Designing a minibinder for a RusA family endodeoxyribonuclease

The target is a RusA family crossover junction endodeoxyribonuclease from Erysipelotrichaceae, or possibly one domain of it.

Target sequence: MITHHLKFTVKGEPVGKGRPRFVRATGRTYTPEKTVSYENLIAVTFEQNFPDFVPWDCPVEVYMTAYFSIPKSFSKKKHQMAVDELICPTKKPDTDNLAKCKDALNGIAWRDDALVVSEHVRKLYSETPRLEIEIYKWEAGE

Starting binder: QITLKEFYELLEKLKVKNASLMKQENKAIIGASLEKGKYDVYLYAFASSDDLPDDAEVEVYILKRKRYQ

A model of the two together, with the target as the first chain:
């Protein structure tokens, strides 16, 4: 089957889905209408990579790889094992939390979340913490 | 890379109206947005500590999104 795919990278240590607490630059607390969450970072990164994208209206598969920073407490040997992906992070956010972060792309990458028919999430260490997202669509004849 | 204090000072100079904080374990993101012309501009500061003293080092990313096609 011929598929189309998108790939983009969200910079920064993956934090996952959570409830933002409000802080203003002036020190006064305020609940913003535009919450600047990790989910919003995902959405803005997608739109920056794919300007004027028309959301797909077909079944899609989503692959998410979260790369976490390597703890400074690791020995030199353990650090290299983390770089080589021989050990994996077991700290939060969990894979189910990371999977829910894809909801940031509802109405942006795909028209509706029901179109996501497959998702894959994994956690790795890296010297460059980031979230990599790949989206594949299924269309006949492409 | 800058300090958290410097990041908040930048937000103040930019007259940023909206800022939010998300903590998870020993990590934090501080996010802010402003409007500039046809763009929404987002500033994200990543901290590897949820204690967030003024001298905490943060990694800052700036993104923009065009509001209209």
């Amino acid at each position: 089957m011929i598929t189309h795919h998108l790939k983009f990278t969200v910079k920064g240590e993956p934090v996952g889905k959570g409830r933002p607490r409000f802080v203003r630059a002036t020190g006064r607390t305020y609940t913003p209408e535009k919450t600047v969450s990790y989910e919003n970072l995902i959405a803005v990164t997608f739109e920056q990579n794919f300007p004027d994208f028309v959301p797909w209206d077909c079944p899609v598969e989503v692959y998410m790889t979260a790369y976490f920073s390597i703890p400074k407490s690791f020995s030199k040997k353990k650090h290299q094992m983390a770089v080589d992906e021989l050990i994996c992070p077991t700290k939060k956010p969990d894979t189910d939390n990371l999977a829910k972060c894809k909801d940031a792309l509802n109405g942006i990458a795909w028209r509706d979340d029901a179109l996501v028919v497959s998702e894959h999430v994994r956690k790795l260490y890296s010297e460059t913490p980031r979230l990599e997202i790949e989206i594949y669509k299924w269309e006949a004849g492409e | 890379q800058i300090t958290l204090k410097e990041f908040y000072e930048l937000l103040e100079k930019l007259k940023v109206k909206n800022a939010s904080l998300m903590k998870q374990e020993n990590k934090a993101i501080i996010g802010a947005s402003l409007e500039k012309g046809k763009y929404d501009v987002y500033l994200y500061a990543f901290a590897s500590s949820d204690d967030l003293p003024d001298d905490a080092e943060v990694e800052v990313y700036i993104l923009k999104r065009k509001r209209y096609q």

All structures and outcomes here are computed, and none comes from a binding experiment.

Problem: What does E12L/K27F/Y42S do to the starting binder, the first parent sequence?

Solution: Predicted binding is greatly reduced, and no reliable pose emerges. The replacements remove binder Lys27's salt bridge to target Glu13 and the ring that binder Tyr42 rests on target Asn40 and Val44. Binder Glu12 only grazed the target. The losses cannot be separated, and the parent stays.

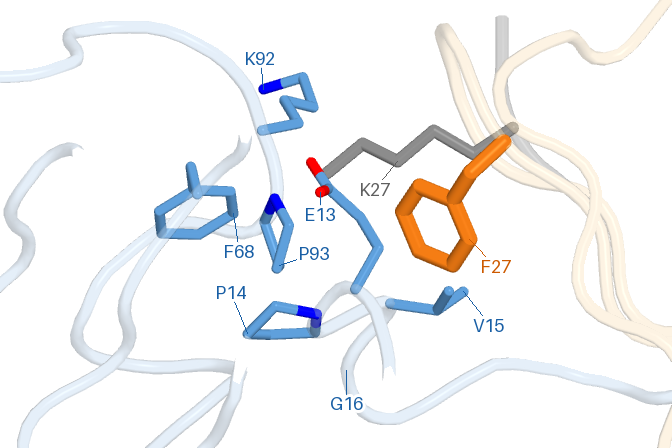
K27F laid onto the parent's pose near target Glu13 and Val15, with the old side chain gray, the new orange and target residues blue. Each close-up shows one of several predicted models, with close polar atoms joined by dashes; some don't hold up in repeat predictions, and the text doesn't count them.

Problem: How does Y8F/N18S/S48Q, in the helix and two loops, compare?

Solution: Predicted affinity is higher, so this variant becomes the parent sequence. Binder Tyr8 hardly reached target Val23 and Ala25, whereas Phe8 packs against both and Tyr30, perhaps because a ring without a hydroxyl suits this largely nonpolar patch. Binder Ser18 settles against target Glu33, while binder Gln48 just brushes target Ser69.

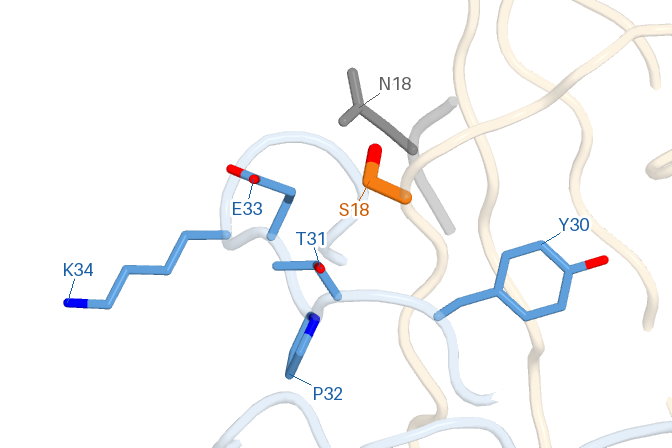
N18S beside target Tyr30, Pro32 and Glu33.

Problem: What follows from Q24Y/E25D/I29E, around the turn between the binder's first two strands?

Solution: Predicted affinity is far lower, with no dependable pose, and the parent is kept. Binder Gln24 hydrogen-bonded to the backbone of target Val15, binder Glu25 lay against target Lys91 and Lys92, and binder Ile29 covered target Val15 and Tyr38. Burying a charge on that last, hydrophobic pair may be especially costly.

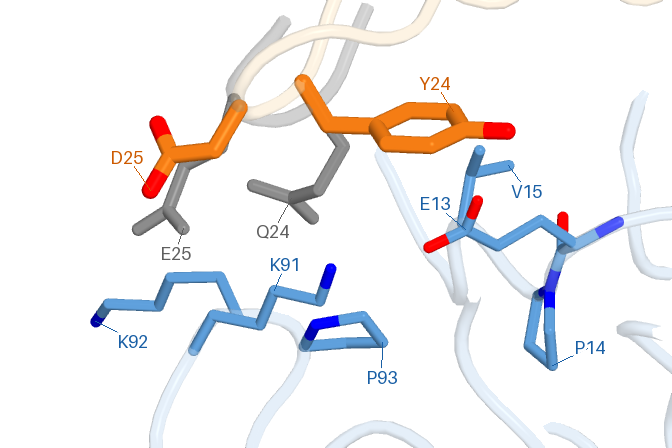
Q24Y/E25D laid onto the parent's pose near target Val15, Lys91 and Lys92.

Problem: How does the binder respond to A19G/Y42W/R65D?

Solution: The variant is dropped, as predicted binding is sharply reduced. The pose shifts, and binder residue 19 trades its backbone hydrogen bond with target Thr31 for one with Val23. Binder Trp42 keeps the tyrosine's contacts, but binder Asp65 loses the arginine's salt bridge to target Glu47, which it would tend to repel.

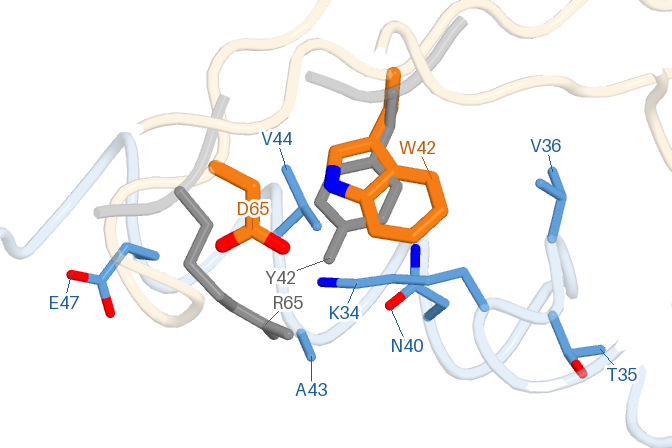
Y42W/R65D beside target Asn40, Val44 and Glu47.

Problem: What about M22E/K27G, in the binder's first and second strands?

Solution: Predicted binding is improved, and both replacements are carried forward. Binder Glu22 still packs on target Ser37 and adds a hydrogen bond to the Tyr38 backbone. Binder Gly27 gives up the salt bridge to target Glu13, but also removes a positive charge close to target Lys91. Relief of that repulsion may contribute.

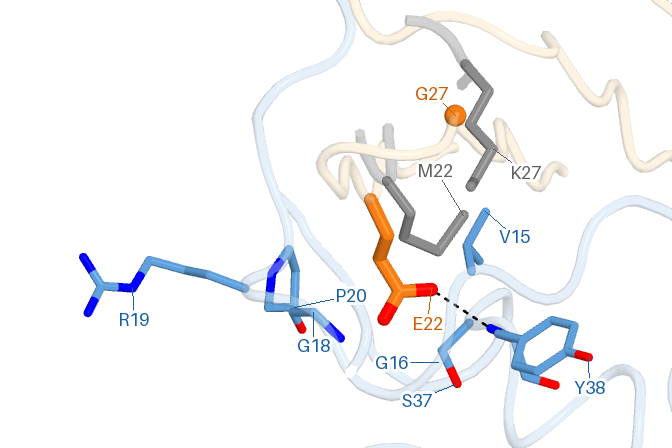
M22E/K27G near target Val15, Ser37 and Tyr38.

Problem: Does K13E/I29M/A56E make a difference?

Solution: Predicted binding is essentially unchanged, and the parent remains. Binder positions 13 and 56 have no lasting target contact before or after. Binder Met29 keeps the isoleucine's contacts with target Val15 and Tyr38 and adds Ser37, without a net benefit in this combination.

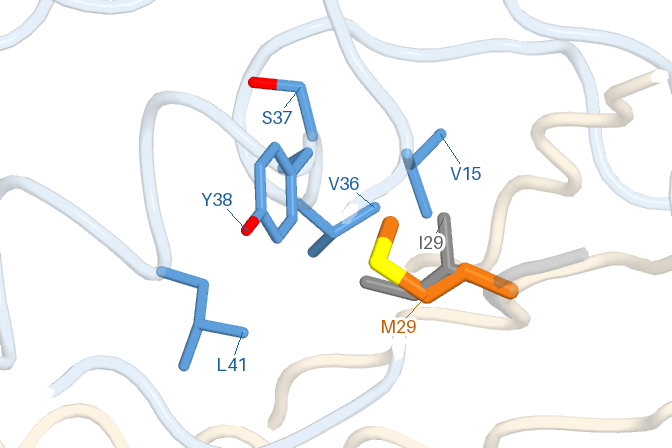
I29M beside target Val15, Ser37 and Tyr38.

Problem: What happens with E22D/Y61V/R65T, which shortens side chains in the first and fourth strands?

Solution: Predicted affinity is lower, so the variant is set aside. Binder Asp22 touches target Gly18 instead of Ser37 and Tyr38, and binder Thr65 cannot form the salt bridge to target Glu47. Binder Val61 still meets target Lys11. Lost reach and lost charge pairing are both plausible causes.

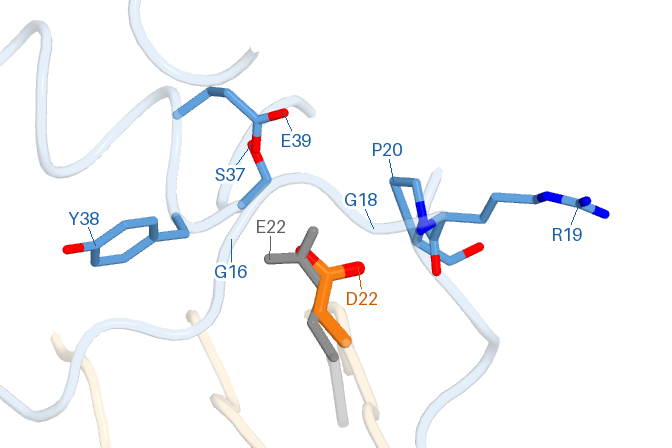
E22D near target Gly18, Ser37 and Tyr38.

Problem: How does I29M/I30V/Q48H fare?

Solution: This variant has higher predicted affinity and takes over as the parent sequence. Binder Gln48 packed only on target Ser69, while His48 also reaches Pro129 and hydrogen-bonds to Glu13. Binder Met29 again adds target Ser37, and binder residue 30 still only skims target Val23. Since I29M brought no gain in its earlier combination, the histidine is a likely contributor, though it is not tested alone.

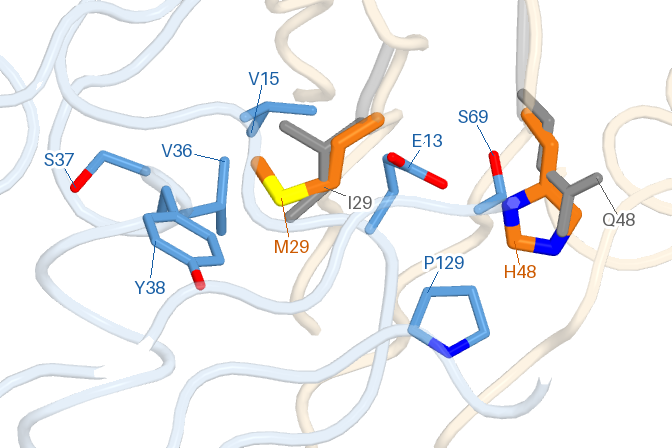
I29M/Q48H with target Glu13, Val15, Tyr38, Ser69 and Pro129.

Problem: What is the effect of F8Y/Y44F/H48S?

Solution: Predicted binding is strongly reduced, leaving the parent in place. Binder Tyr44 hydrogen-bonded to target Asn40 and the backbone of Ser37 and Leu41; Phe44 packs there but lacks the hydroxyl. Binder Tyr8 retains only target Val23, and binder Ser48 loses the hydrogen bond to target Glu13.

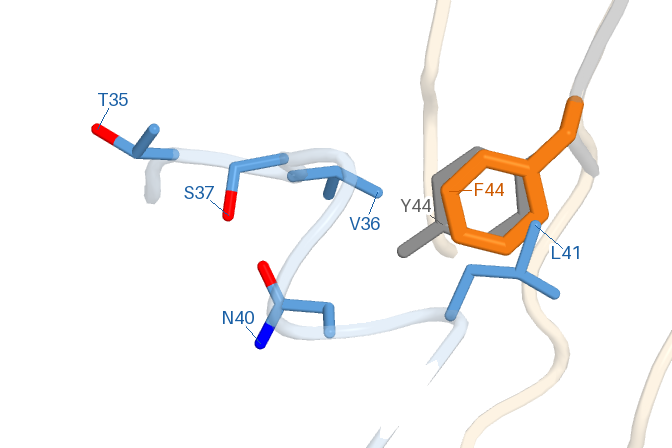
Y44F beside target Ser37, Asn40 and Leu41.

Problem: And if the replacements are F8L/Y44F?

Solution: Predicted affinity is lower than the parent's, and neither is kept. Binder Phe44 again lacks the tyrosine's hydrogen bonds. Binder Leu8 scarcely reaches target Val23 and leaves Ala25 and Tyr30, suggesting that hydrophobicity alone is not enough there.

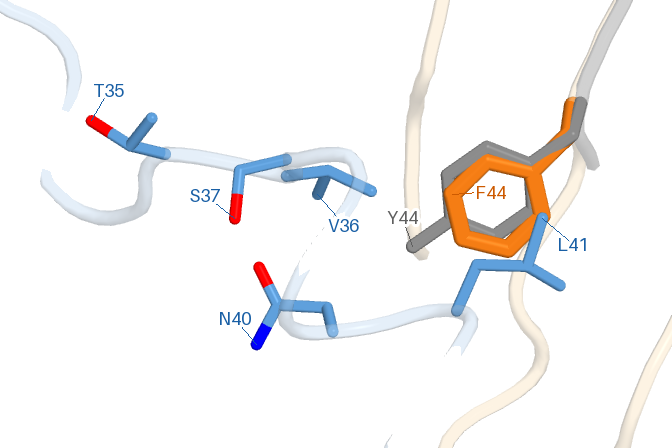
Y44F among target Val36, Ser37, Asn40 and Leu41.

Problem: What does V30I/Y44F do?

Solution: A large reduction in predicted binding rules this variant out. Binder Ile30 makes no steady target contact, but it was present in earlier parents, so suspicion falls on the missing hydroxyl at binder position 44. Every Y44F variant also loses binder Ala19's packing on target Tyr30, hinting that the hydroxyl helps position the wider interface.

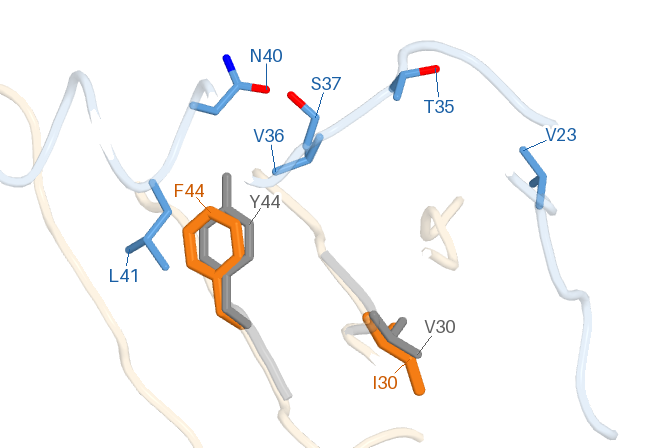
V30I/Y44F with target Val23, Ser37, Asn40 and Leu41.

Problem: How does E22D/E25M/Y44K compare with the parent?

Solution: Predicted affinity is much lower, no pose is trustworthy, and the parent stands. Binder Lys44 puts a flexible, charged chain where a ring packed on target Val36 and Leu41. Binder Met25 removes an acid beside target Lys91 and Lys92, and binder Asp22 shortens the side chain that met target Ser37. Any of these could matter.

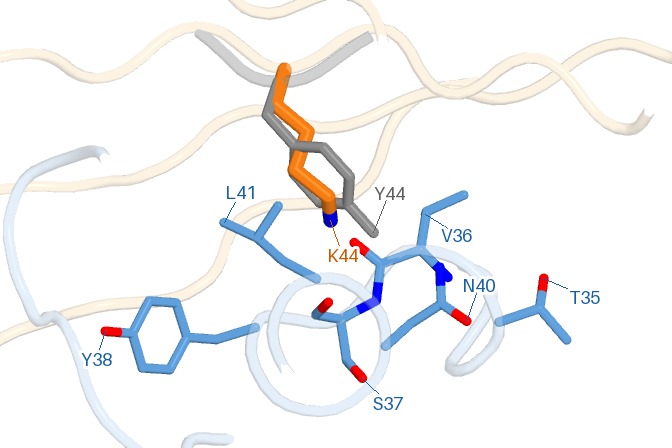
Y44K laid onto the parent's pose near target Val36, Asn40 and Leu41.

Problem: What comes of L21I/M29I, which puts isoleucine into the first two strands?

Solution: Predicted binding is greatly reduced, and the variant is discarded. Binder Ile21 keeps the backbone hydrogen bond to target Arg21 and adds packing on Val23. Binder Ile29 loses target Ser37 but served in earlier parents. These modest contact changes do not explain so large a drop.

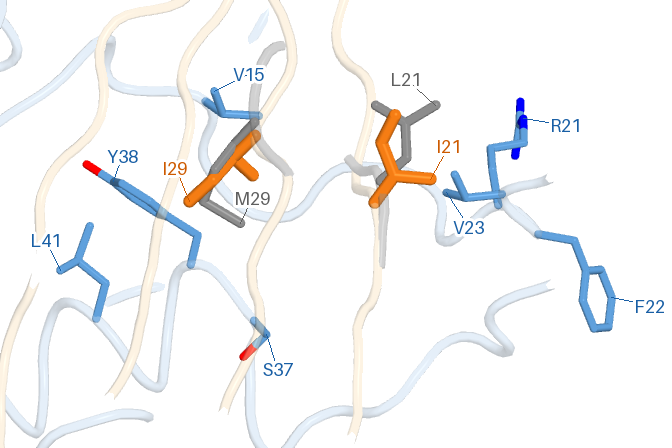
L21I/M29I with target Val15, Arg21, Val23 and Tyr38.

Problem: What is the result of S18I/Y42N, in a loop and the third strand?

Solution: The parent is retained, because predicted affinity is far lower. Binder Ile18 cannot make the serine's hydrogen bond to target Glu33 and loses contact. Binder Asn42 hydrogen-bonds to the backbone of target Thr35 but gives up the tyrosine's packing on Val36, Asn40 and Val44, a surface probably better served by a broad ring.

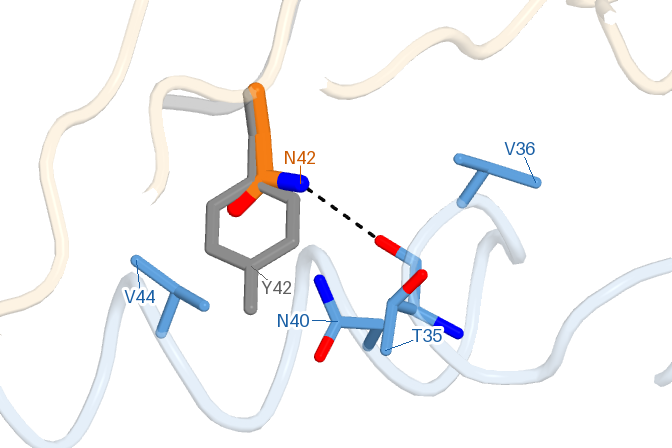
Y42N near target Thr35, Val36, Asn40 and Val44.

Problem: Where does L11F/F46Y/E57D lead?

Solution: Predicted binding is heavily reduced, so nothing is carried forward. Binder Phe11 packs on target Tyr30, which the leucine only grazed, and binder position 57 stays out of contact. Binder Tyr46, however, gains target Val15 while losing the phenylalanine's contacts with Gly12, Tyr38 and Leu41. Its hydroxyl may not fit that largely nonpolar site.

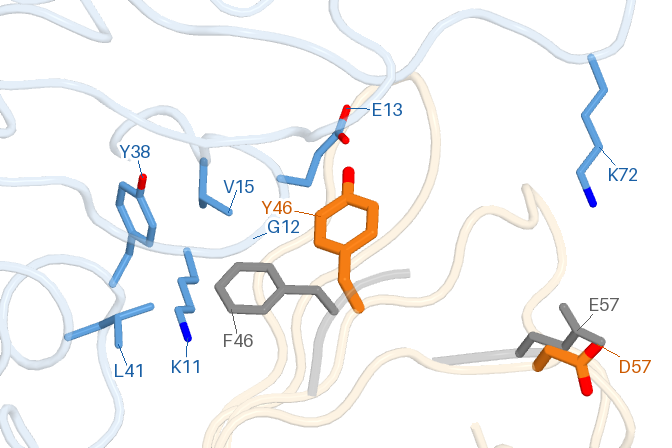
F46Y with target Gly12, Glu13, Val15, Tyr38 and Leu41.

Problem: What happens with S20E/Q24V/H48Y?

Solution: Predicted affinity is much lower, and the parent holds. All three binder positions lose hydrogen bonds: Ser20's to the target Glu33 backbone, Gln24's to the target Val15 backbone, and His48's to target Glu13. The new side chains still pack, with binder Glu20 moving to target Pro20 and Val36, but packing apparently does not compensate.

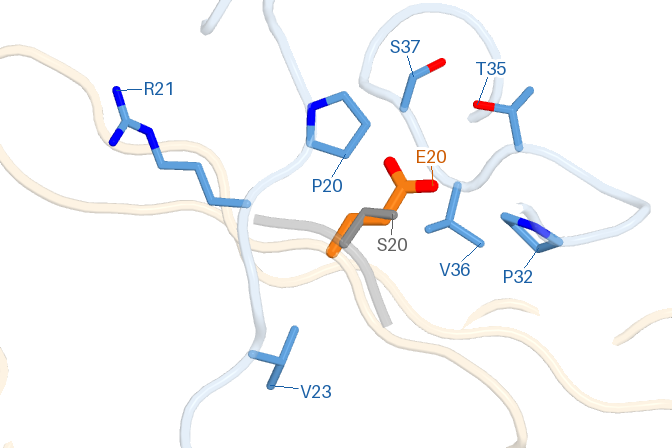
S20E near target Pro20, Pro32 and Val36.

Problem: How does the binder take A19L/E25Y/G31N, which enlarges each side chain?

Solution: Predicted binding is drastically reduced, with no credible pose, so the variant is not adopted. Binder Ala19 sat against target Tyr30, binder Gly31 lay near target Val36, and binder Glu25 hydrogen-bonded to the target Lys92 backbone. Crowding or the loss of the acid could be responsible.

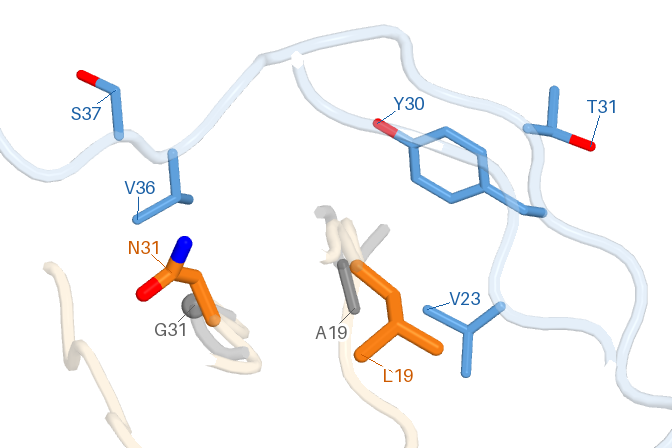
A19L/G31N near target Tyr30, Thr31 and Val36.

Problem: What does F8M/L63E/R65F do, in the helix and fourth strand?

Solution: Predicted affinity is far lower, and the parent is kept. In a shifted pose, binder Glu63 forms a salt bridge with target Lys11 and leaves Leu41, Val44 and Gln48. Binder Phe65 takes over that patch but loses the salt bridge to target Glu47, and binder Met8 leaves the phenylalanine's site. The new contacts seem a poor exchange for the old.

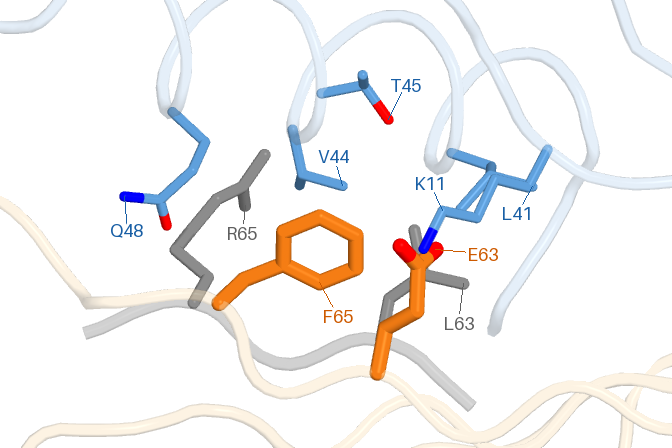
L63E/R65F with target Lys11, Leu41, Val44 and Gln48, the old binder laid onto the new pose.

The best design overall is the I29M/I30V/Q48H variant, which differs from the start by Y8F/N18S/M22E/K27G/I29M/I30V/S48H. Its predicted binding is greatly improved over the start, and its interface is modelled with confidence.

Final binder: QITLKEFFELLEKLKVKSASLEKQENGAMVGASLEKGKYDVYLYAFAHSDDLPDDAEVEVYILKRKRYQ

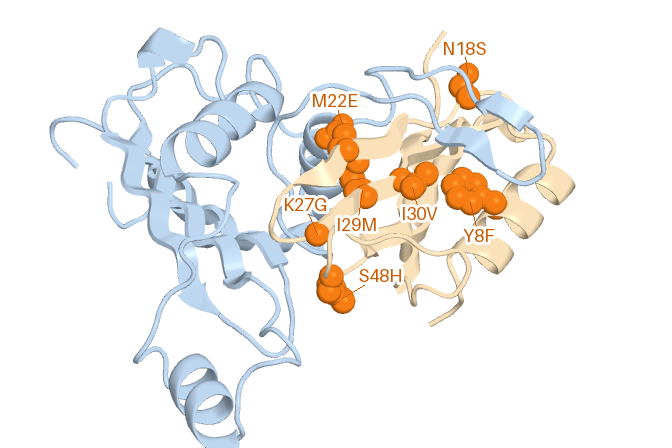
The final complex, with the target pale blue, the binder pale orange and side chains that differ from the start as orange spheres.

Because the replacements came in groups, preferences at single positions are inferences. The predictions favor a binder face of aromatic and hydrophobic side chains: Tyr42 on target Val36 and Val44, Phe46 and Met29 around target Tyr38, Leu63 on target Leu41 and Val44, and Phe8 on target Val23, Ala25 and Tyr30. Binder Tyr44 appears to need both its ring and its hydroxyl, for target Ser37, Asn40 and Leu41.

Around that face, they favor small binder residues at 18 to 20, Leu21 along target Arg21, and Glu22 at target Ser37. Polar contacts come from binder Gln24 at the target Val15 backbone, Glu25 beside target Lys91 and Lys92, His48 at target Glu13, and Arg65 at target Glu47. They disfavor acids at binder positions 29, 63 and 65, small polar residues at 42, an added hydroxyl at 8 or 46, and possibly a positive charge at 27, near target Lys91.